The nanobody in this run covered a largely helical surface of ribonuclease 3 from Chloroflexota, where exposed hydrophobic side chains lay beside a cluster of acidic ones. All the structures and binding effects described here were computed, and none was measured.

Target sequence: MNEYNKIEKKLNLSFKNLKLLESALNHSSLKNDNALIQSNEILEFIGDSVMYFIISEYIYINDKEQITSGDMSIIRSNIISNETFGMFAKKIHLDKHIKISKGQNKIGISDLMLSNCFEALIGAIYIDSNLENVKKFIFDNFKIEIHDLFSKRPIKNEKMLANESRQKN

Starting nanobody: EVQLVESGGGLVQPGGSLRLSCAASGGTSSSNIMGWFRQAPGKEREFVAAIITTDGSTAYADSVKGRFTISADNSKNTAYLQMNSLKPEDTAVYYCAKKRERKSFDWGQGTLVTVSS

This is the structural model for those sequences.
Amino acid sequence: MNEYNKIEKKLNLSFKNLKLLESALNHSSLKNDNALIQSNEILEFIGDSVMYFIISEYIYINDKEQITSGDMSIIRSNIISNETFGMFAKKIHLDKHIKISKGQNKIGISDLMLSNCFEALIGAIYIDSNLENVKKFIFDNFKIEIHDLFSKRPIKNEKMLANESRQKN
Amino acid sequence: EVQLVESGGGLVQPGGSLRLSCAASGGTSSSNIMGWFRQAPGKEREFVAAIITTDGSTAYADSVKGRFTISADNSKNTAYLQMNSLKPEDTAVYYCAKKRERKSFDWGQGTLVTVSS
């Protein structure tokens, strides 16, 4: 059984095309060591878009307070953030499975890299199957965390407040 | 903030071809990835194709592989979707997307493609 068959079992997933899982776990730094290696950048793009739709739908369905569209955007930004996705990645031990270059290994694995790898995994599940299977994976694993983030008042986090200040100046 | 403008949609018979364009302007973006999604009436938005504009790497949904080709012209900040052998199932509003930094996306307004006999 190859490495990726062991990984998909640990994630409680069953890929039709295991090469999608391989691609999701290949950080872009691997192209520095071997330009022929397919990396996770496009899967990250797909997964980011998919998460945007899933979380936007979640917020709409669960909004019982008729919060403003501005408040919904803040809540969504907190849920689909590098901090949150990095936490999700760590919860499912993605940090133990990501493949990085020798140079990147010396620097280490950042929260941003874990966040992007998480999105690439979501993209891989989506491409291998469908949106409904992605929803099941997300809520089976992270329902509590998503609910907690949704249930908080729409208070901008420190990073969002800093970014808004820079944009306004 | 990047502005995305799609064009090239229209009505076409099954088996026909269309070429969609997505011109990006304004803003700054560290992402070199552009893509296309589509949404048929009553269905969820789905991925169609994406390209890494710097090295030409591409990905396609299985439903369009072999029929659709994504490309990019970096000098014009434009992505193209060549759609051949169109089927009624390809009928949808096609949206261009470009990833911004930090989990932000820019979306176009969409261009309608109708494949009908």

The target's Ile42, Phe45 and Ile46 formed a greasy strip, met by the binder's CDR1, CDR2 and framework, while CDR3 reached across the target's Asp48 toward Glu119. Residues are numbered sequentially along each chain, without an antibody numbering scheme. Each round altered the running best, initially the starting nanobody.

## Round 1: S57A

S57A, compared with the running best, was predicted to preserve affinity. The binder's Ser57, in CDR2, had only grazed the target's Lys31 and Ile42, and alanine still brushed Ile42. The hydroxyl apparently contributed little at this edge, and serine stayed.

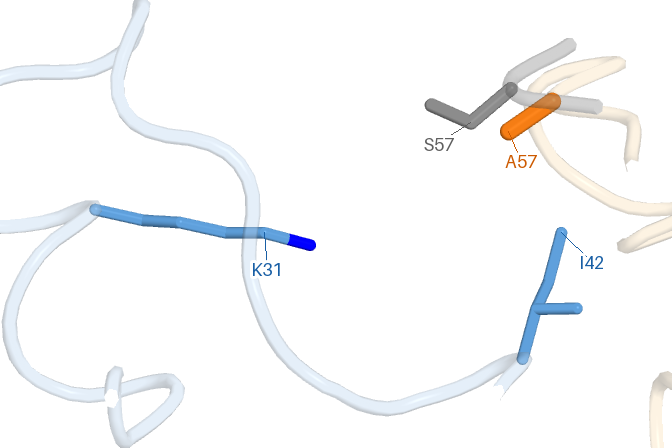
S57A beside the target's Lys31 and Ile42, with the old side chain gray, the new one orange and target residues blue. The close-ups each come from a single predicted structure, whose polar contacts are dashed; a bond that most other predictions lack is treated as absent in the text.

## Round 2: K103Q

All told, the K103Q variant bound no differently in the model. The binder's Lys103, in CDR3, had lain against the target's Ile80, Ser81 and Phe85, hydrogen-bonded to Asn82, Ser115 and Asn116, and formed a salt bridge with Glu119. Neutral glutamine merely skimmed Ser77 and residues 80 to 82. The contacts did not explain why so large a loss cost so little. Lysine was retained.

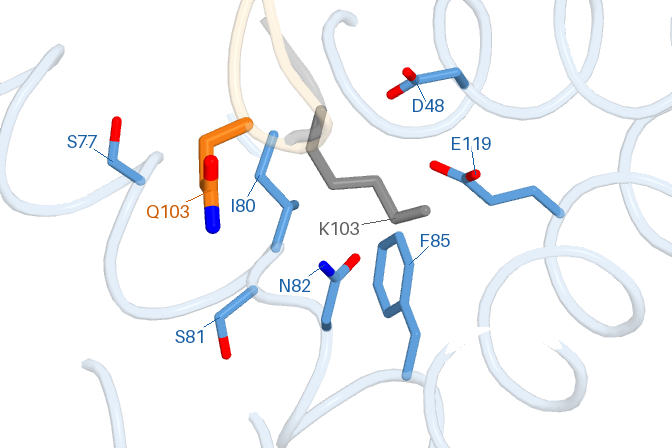
K103Q with target residues including Ile80, Asn82, Phe85 and Glu119.

## Round 3: I52M

Once I52M was made, the binder was expected to grip about as tightly as the running best. Methionine, like isoleucine, rested against the target's Glu41 and Ile42 from CDR2. The binder's Ile33 gained contact with that Ile42 as Ala59 lost it, and Lys103 gave up its hydrogen bond to the target's Asn116. Either hydrophobic side chain seemed to serve, and isoleucine stayed.

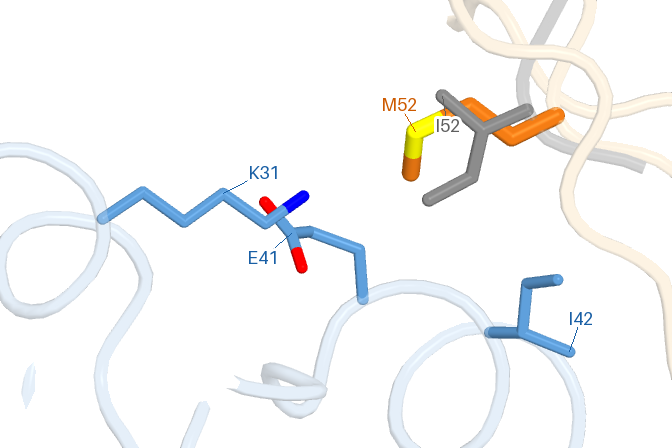
I52M near the target's Lys31, Glu41 and Ile42.

## Round 4: G35P

G35P was predicted to reduce affinity severely. The binder's Gly35, at the end of CDR1, had sat just within reach of the target's Phe45, and with proline no reliable complex emerged. Proline adds bulk and removes a backbone NH, so it may have crowded the target's ring or disturbed the binder's strand. Glycine was kept.

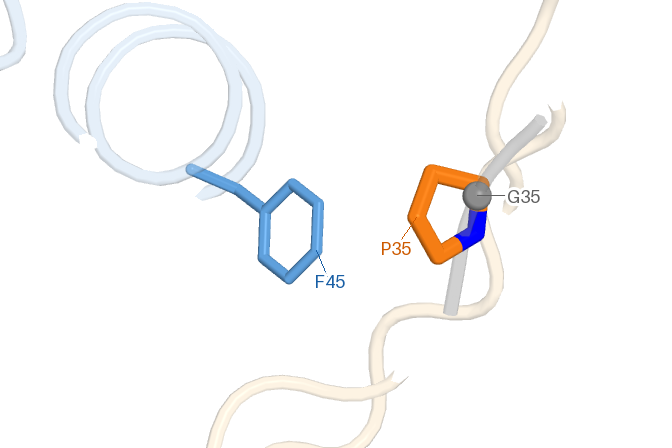
G35P next to the target's Phe45.

## Round 5: T53S and F105L

The variant with T53S and F105L bound more strongly in the model. The binder's position 53, in CDR2, made no lasting target contact as either residue. In CDR3, Leu105 met the target's Phe45, Asp48 and Ser49 as phenylalanine had, and the binder's Ala97 now reached Phe45 too. The smaller leucine may have allowed a closer fit, though the two effects could not be separated. Both substitutions entered the running best.

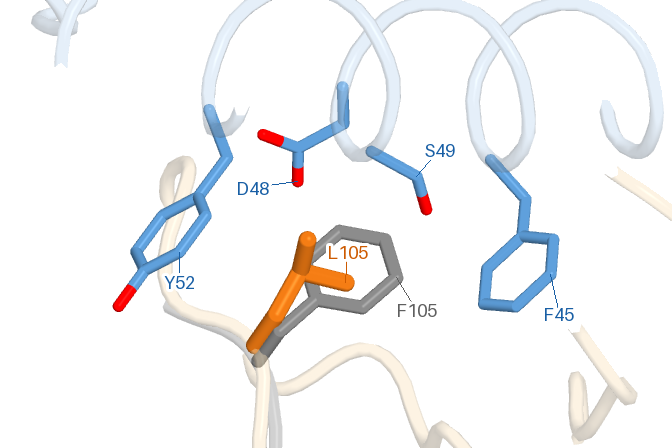
F105L among the target's Phe45, Asp48, Ser49 and Tyr52.

## Round 6: K103R

With K103R in place, the predicted grip was about as tight as that of the running best. Arginine preserved the charge but held no consistent target contact, abandoning lysine's network around the target's Asn82 and Glu119. The binder's Trp107 meanwhile picked up the target's Tyr52. Again that network looked more dispensable than its extent suggested, but lysine stayed.

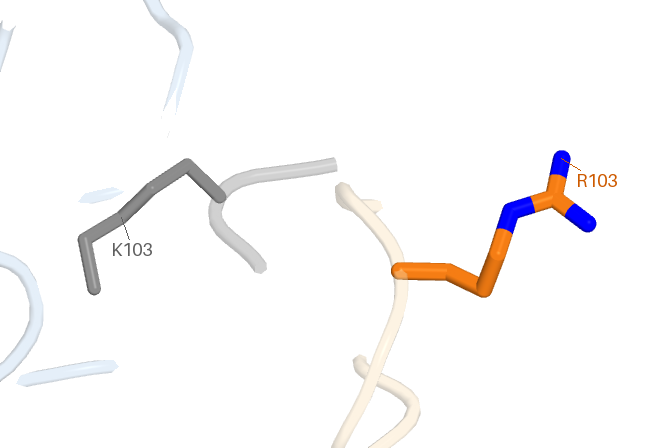
K103R, with the old binder laid onto the new pose and no target residue close enough to draw.

## Round 7: I33F and K99H

I33F with K99H was predicted to reduce affinity drastically. The binder's Ile33, in CDR1, had leaned on the target's Glu41 and Phase-matched hydrophobic strip at Phe45, while Lys99, in CDR3, touched Phe45 and formed salt bridges with Asp48 and Glu119. The variant could not be placed with confidence. Phenylalanine may have been too bulky, or the shorter, mostly neutral histidine may have failed to pair with the acids. Neither was kept.

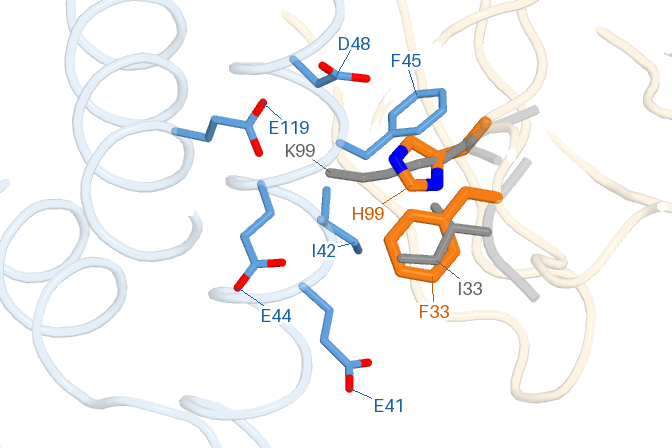
I33F and K99H with target residues including Glu41, Phe45, Asp48 and Glu119.

## Round 8: S57T

Overall, the S57T variant was computed to bind no differently. Threonine's extra methyl turned the binder's glancing contact with the target's Ile42 into real packing. As with alanine, this peripheral position seemed to matter little, and the running best stood.

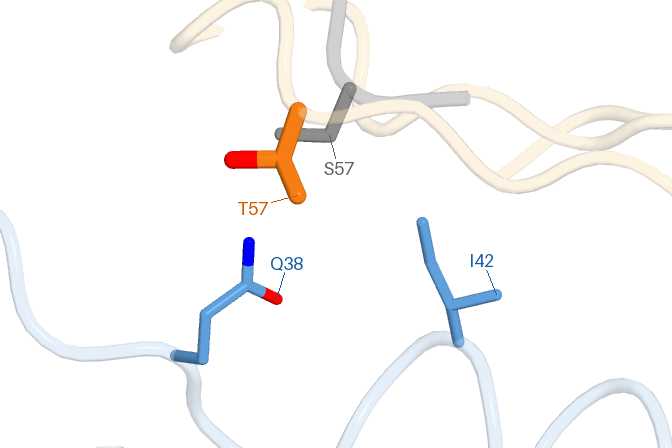
S57T beside the target's Gln38 and Ile42.

## Round 9: I33V

Once I33V was made, the binder was expected to grip more tightly than the running best. Valine kept isoleucine's contacts with the target's Glu41 and Phe45. The binder's Ala50 gained the target's Ile42, and Lys99 shifted its packing from Phe45 to the target's Glu44. In the framework, Arg45 left the target's Phe53 and Phe47 lost a backbone hydrogen bond to the target's Tyr126. Trimming one carbon perhaps let the binder settle better over the hydrophobic strip. Valine was carried forward.

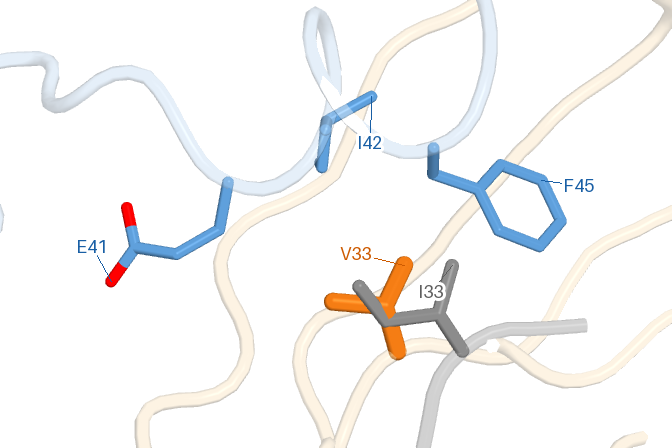
I33V against the target's Glu41, Ile42 and Phe45.

## Round 10: V33N and L105H

V33N with L105H, compared with the running best, was predicted to reduce affinity. Asparagine lost valine's contact with the target's Glu41 and scarcely reached Phe45. Histidine hydrogen-bonded to the target's Asp48 and Ser49 but gave up leucine's contact with Phe45, as did the binder's Phe37 and Ala97. The new polar bonds probably could not repay the uncovering of that ring, and both substitutions were dropped.

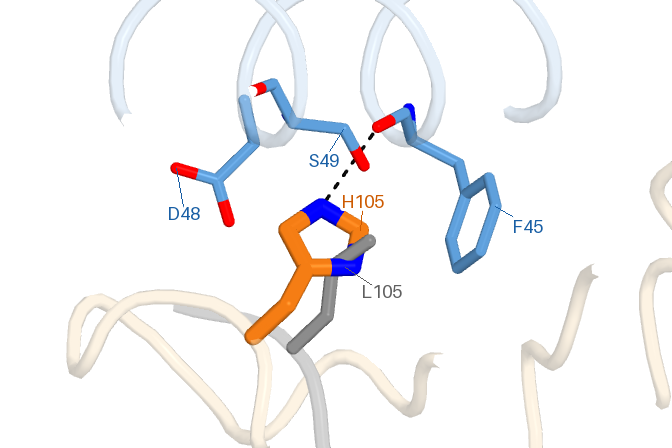
L105H with the target's Phe45, Asp48 and Ser49.

## Round 11: I51F

The I51F variant bound more weakly in the model. Both residues at this CDR2 position only brushed the target's Ile42. The binder's Lys99 lost a salt bridge to the target's Glu44, although framework contacts formed with the target's Phe53, Tyr126 and Lys135. Position 51 usually faces into a nanobody's core, so the ring may have displaced CDR2 from within. Isoleucine stayed.

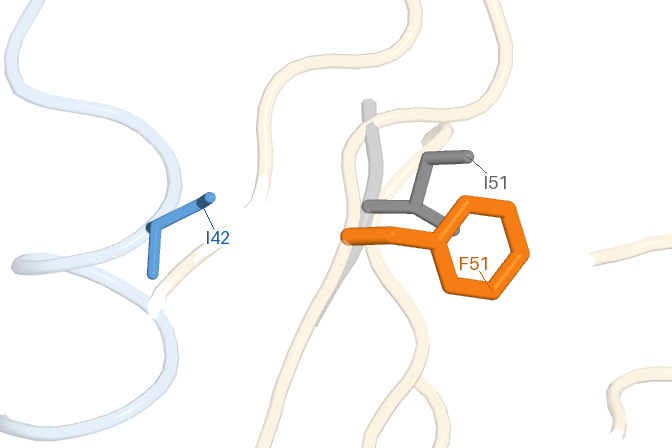
I51F near the target's Ile42.

## Round 12: D55N

After D55N, the binder was expected to hold on about as tightly as before. Its Asp55, in CDR2, had formed a salt bridge with the target's Lys31, whereas asparagine found no regular partner. Other contacts were traded, with the framework gaining the target's Phe53 and Lys135 and the binder's Lys99 losing its bridge to the target's Glu44. An ion pair at the rim competes with water, which may explain the small effect. Aspartate remained.

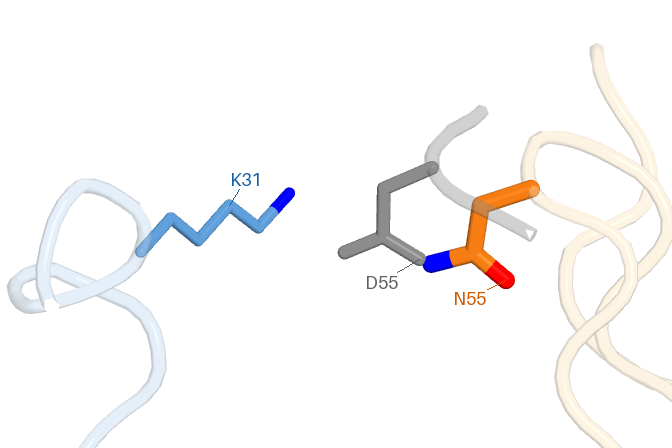
D55N and the target's Lys31.

## Round 13: S104G

S104G was predicted to enhance affinity. Serine and glycine made the same backbone hydrogen bond from CDR3 to the target's Asp48, and nothing else changed, so the contacts offered no explanation. Glycine may have allowed the loop a less strained conformation. This variant became the running best.

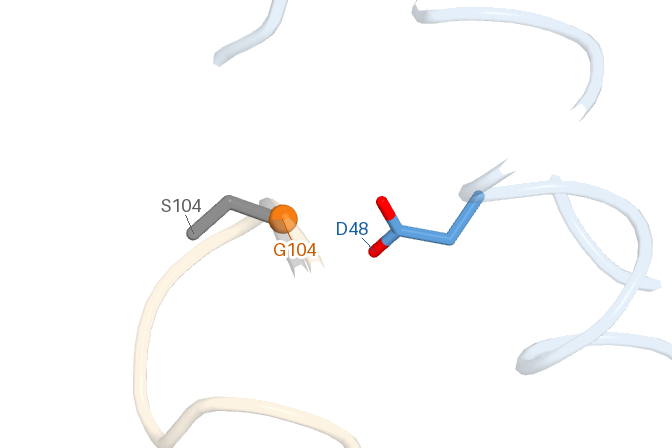
S104G beside the target's Asp48.

## Round 14: E101S and L105F

All told, the variant with E101S and L105F bound far more weakly in the model. The binder's position 101, in CDR3, had no stable target contact before or after. Phenylalanine met the target's Phe45, Asp48 and Ser49 just as leucine had, and the binder even gained packing against the target's Phe45 and Phe53. These contacts did not account for the drop. A preference for leucine would fit round 5, but losing Glu101 could also have altered the loop. Neither substitution was kept.

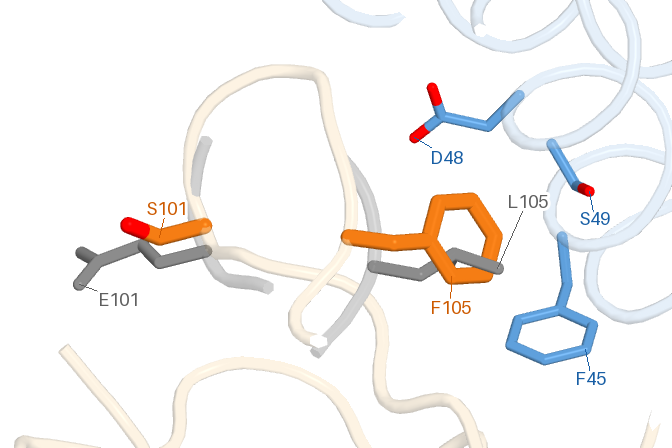
E101S and L105F with the target's Phe45, Asp48 and Ser49.

## Round 15: S57T and L105M

Once S57T and L105M were made, the predicted grip was looser than that of the running best. Threonine only skimmed the target's Gln38 and Ile42, and methionine kept leucine's partners. The binder's Ala50 lost the target's Ile42, while its Glu44 approached both Lys135 and the like-charged Glu132 on the target. Since S57T alone had been neutral on an earlier design, the more flexible methionine was the likelier cause. The running best stood.

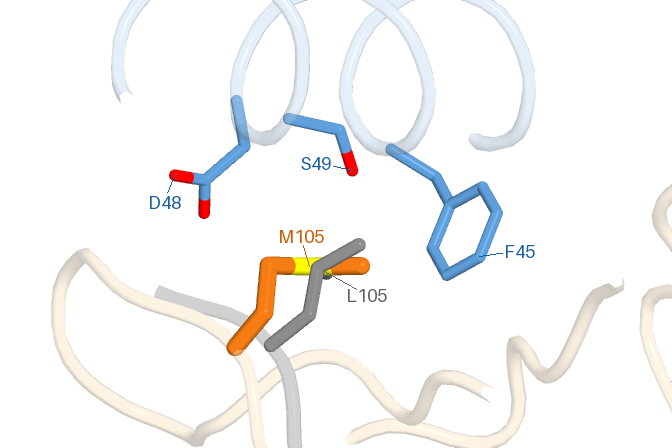
L105M among the target's Phe45, Asp48 and Ser49.

## Round 16: G35L

G35L was predicted to reduce affinity sharply. Where the binder's glycine had lightly touched the target's Phe45, leucine left no credible bound arrangement. Leucine retains the backbone NH that proline lacks, so the simplest reading of both results was a lack of room for a side chain. Glycine stayed.

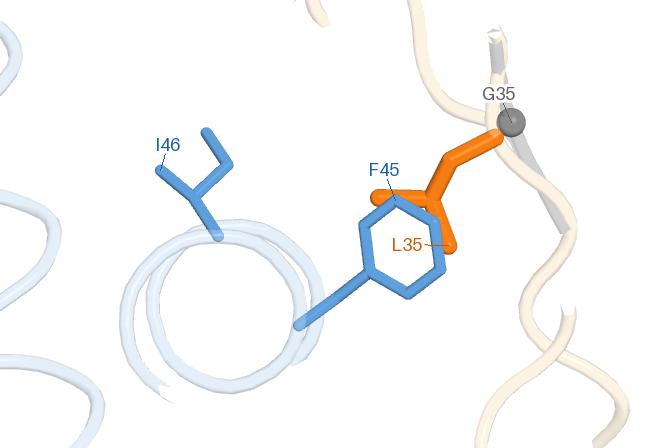
G35L laid onto the earlier design's pose, beside the target's Phe45 and Ile46.

## Round 17: K103R and L105S

The variant with K103R and L105S was computed to bind more weakly. This time arginine kept much of lysine's network, including the salt bridge to the target's Glu119, though not the hydrogen bond to Asn116. Serine hardly reached the target's Phe45, Asp48 and Ser49, which leucine had covered, and the binder's Ala50 lost the target's Ile42. With K103R neutral earlier, lost hydrophobic bulk at 105 was the more plausible cause. Neither was adopted.

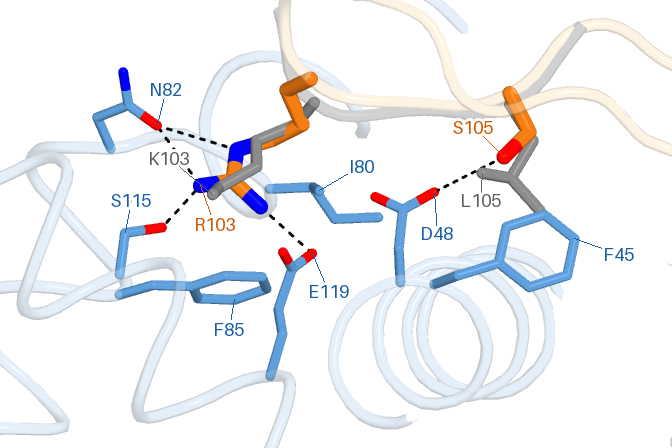
K103R and L105S with target residues including Phe45, Asp48, Asn82 and Glu119.

## What the target wants

The best design came from round 13 and carried I33V, T53S, S104G and F105L. It was predicted to bind far more strongly than the starting nanobody, with a confidently modelled interface.

Final nanobody: EVQLVESGGGLVQPGGSLRLSCAASGGTSSSNVMGWFRQAPGKEREFVAAIISTDGSTAYADSVKGRFTISADNSKNTAYLQMNSLKPEDTAVYYCAKKRERKGLDWGQGTLVTVSS

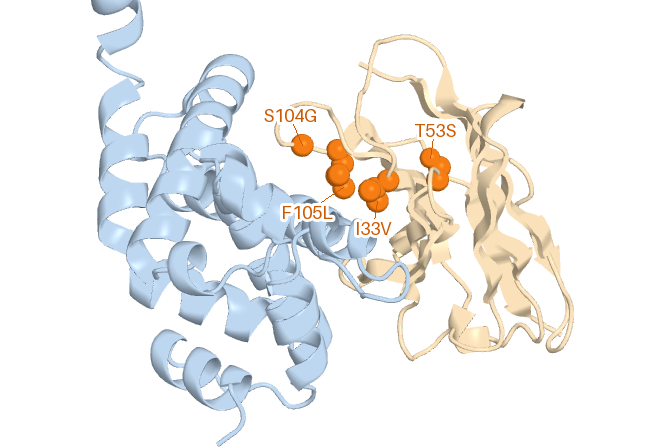
The whole final complex, with the target pale blue, the binder pale orange and side chains that differ from the start as orange spheres.

The predictions favored a snug, nonpolar enclosure for the target's Phe45, supplied by the binder's Val33, Phe37, Ala50, Ala97 and Leu105. Valine outdid isoleucine at 33, and glycine at 35 appeared to leave essential room. Leucine at 105 featured in the best designs, although that position was never changed alone. Further along the strip, the binder's Ile52 and Ala59 covered the target's Ile42, and Phe47 covered Ile46 and Ile127.

At the target's Asp48, the favored design offered a salt bridge from Lys99, also never tested alone, and a backbone hydrogen bond from Gly104, where glycine was preferred to serine. The binder's positions 55, 57 and 103 tolerated the single substitutions tried, despite the many contacts at 103, and methionine was acceptable at 52.

The predictions argued against proline or leucine at binder position 35 and an aromatic ring at 51. More tentatively, because these came in pairs, they disfavored bulky or polar residues at 33 and 105 and the loss of positive charge at 99. Above all, they favored compact hydrophobic side chains that cover the target's Phe45 without crowding it.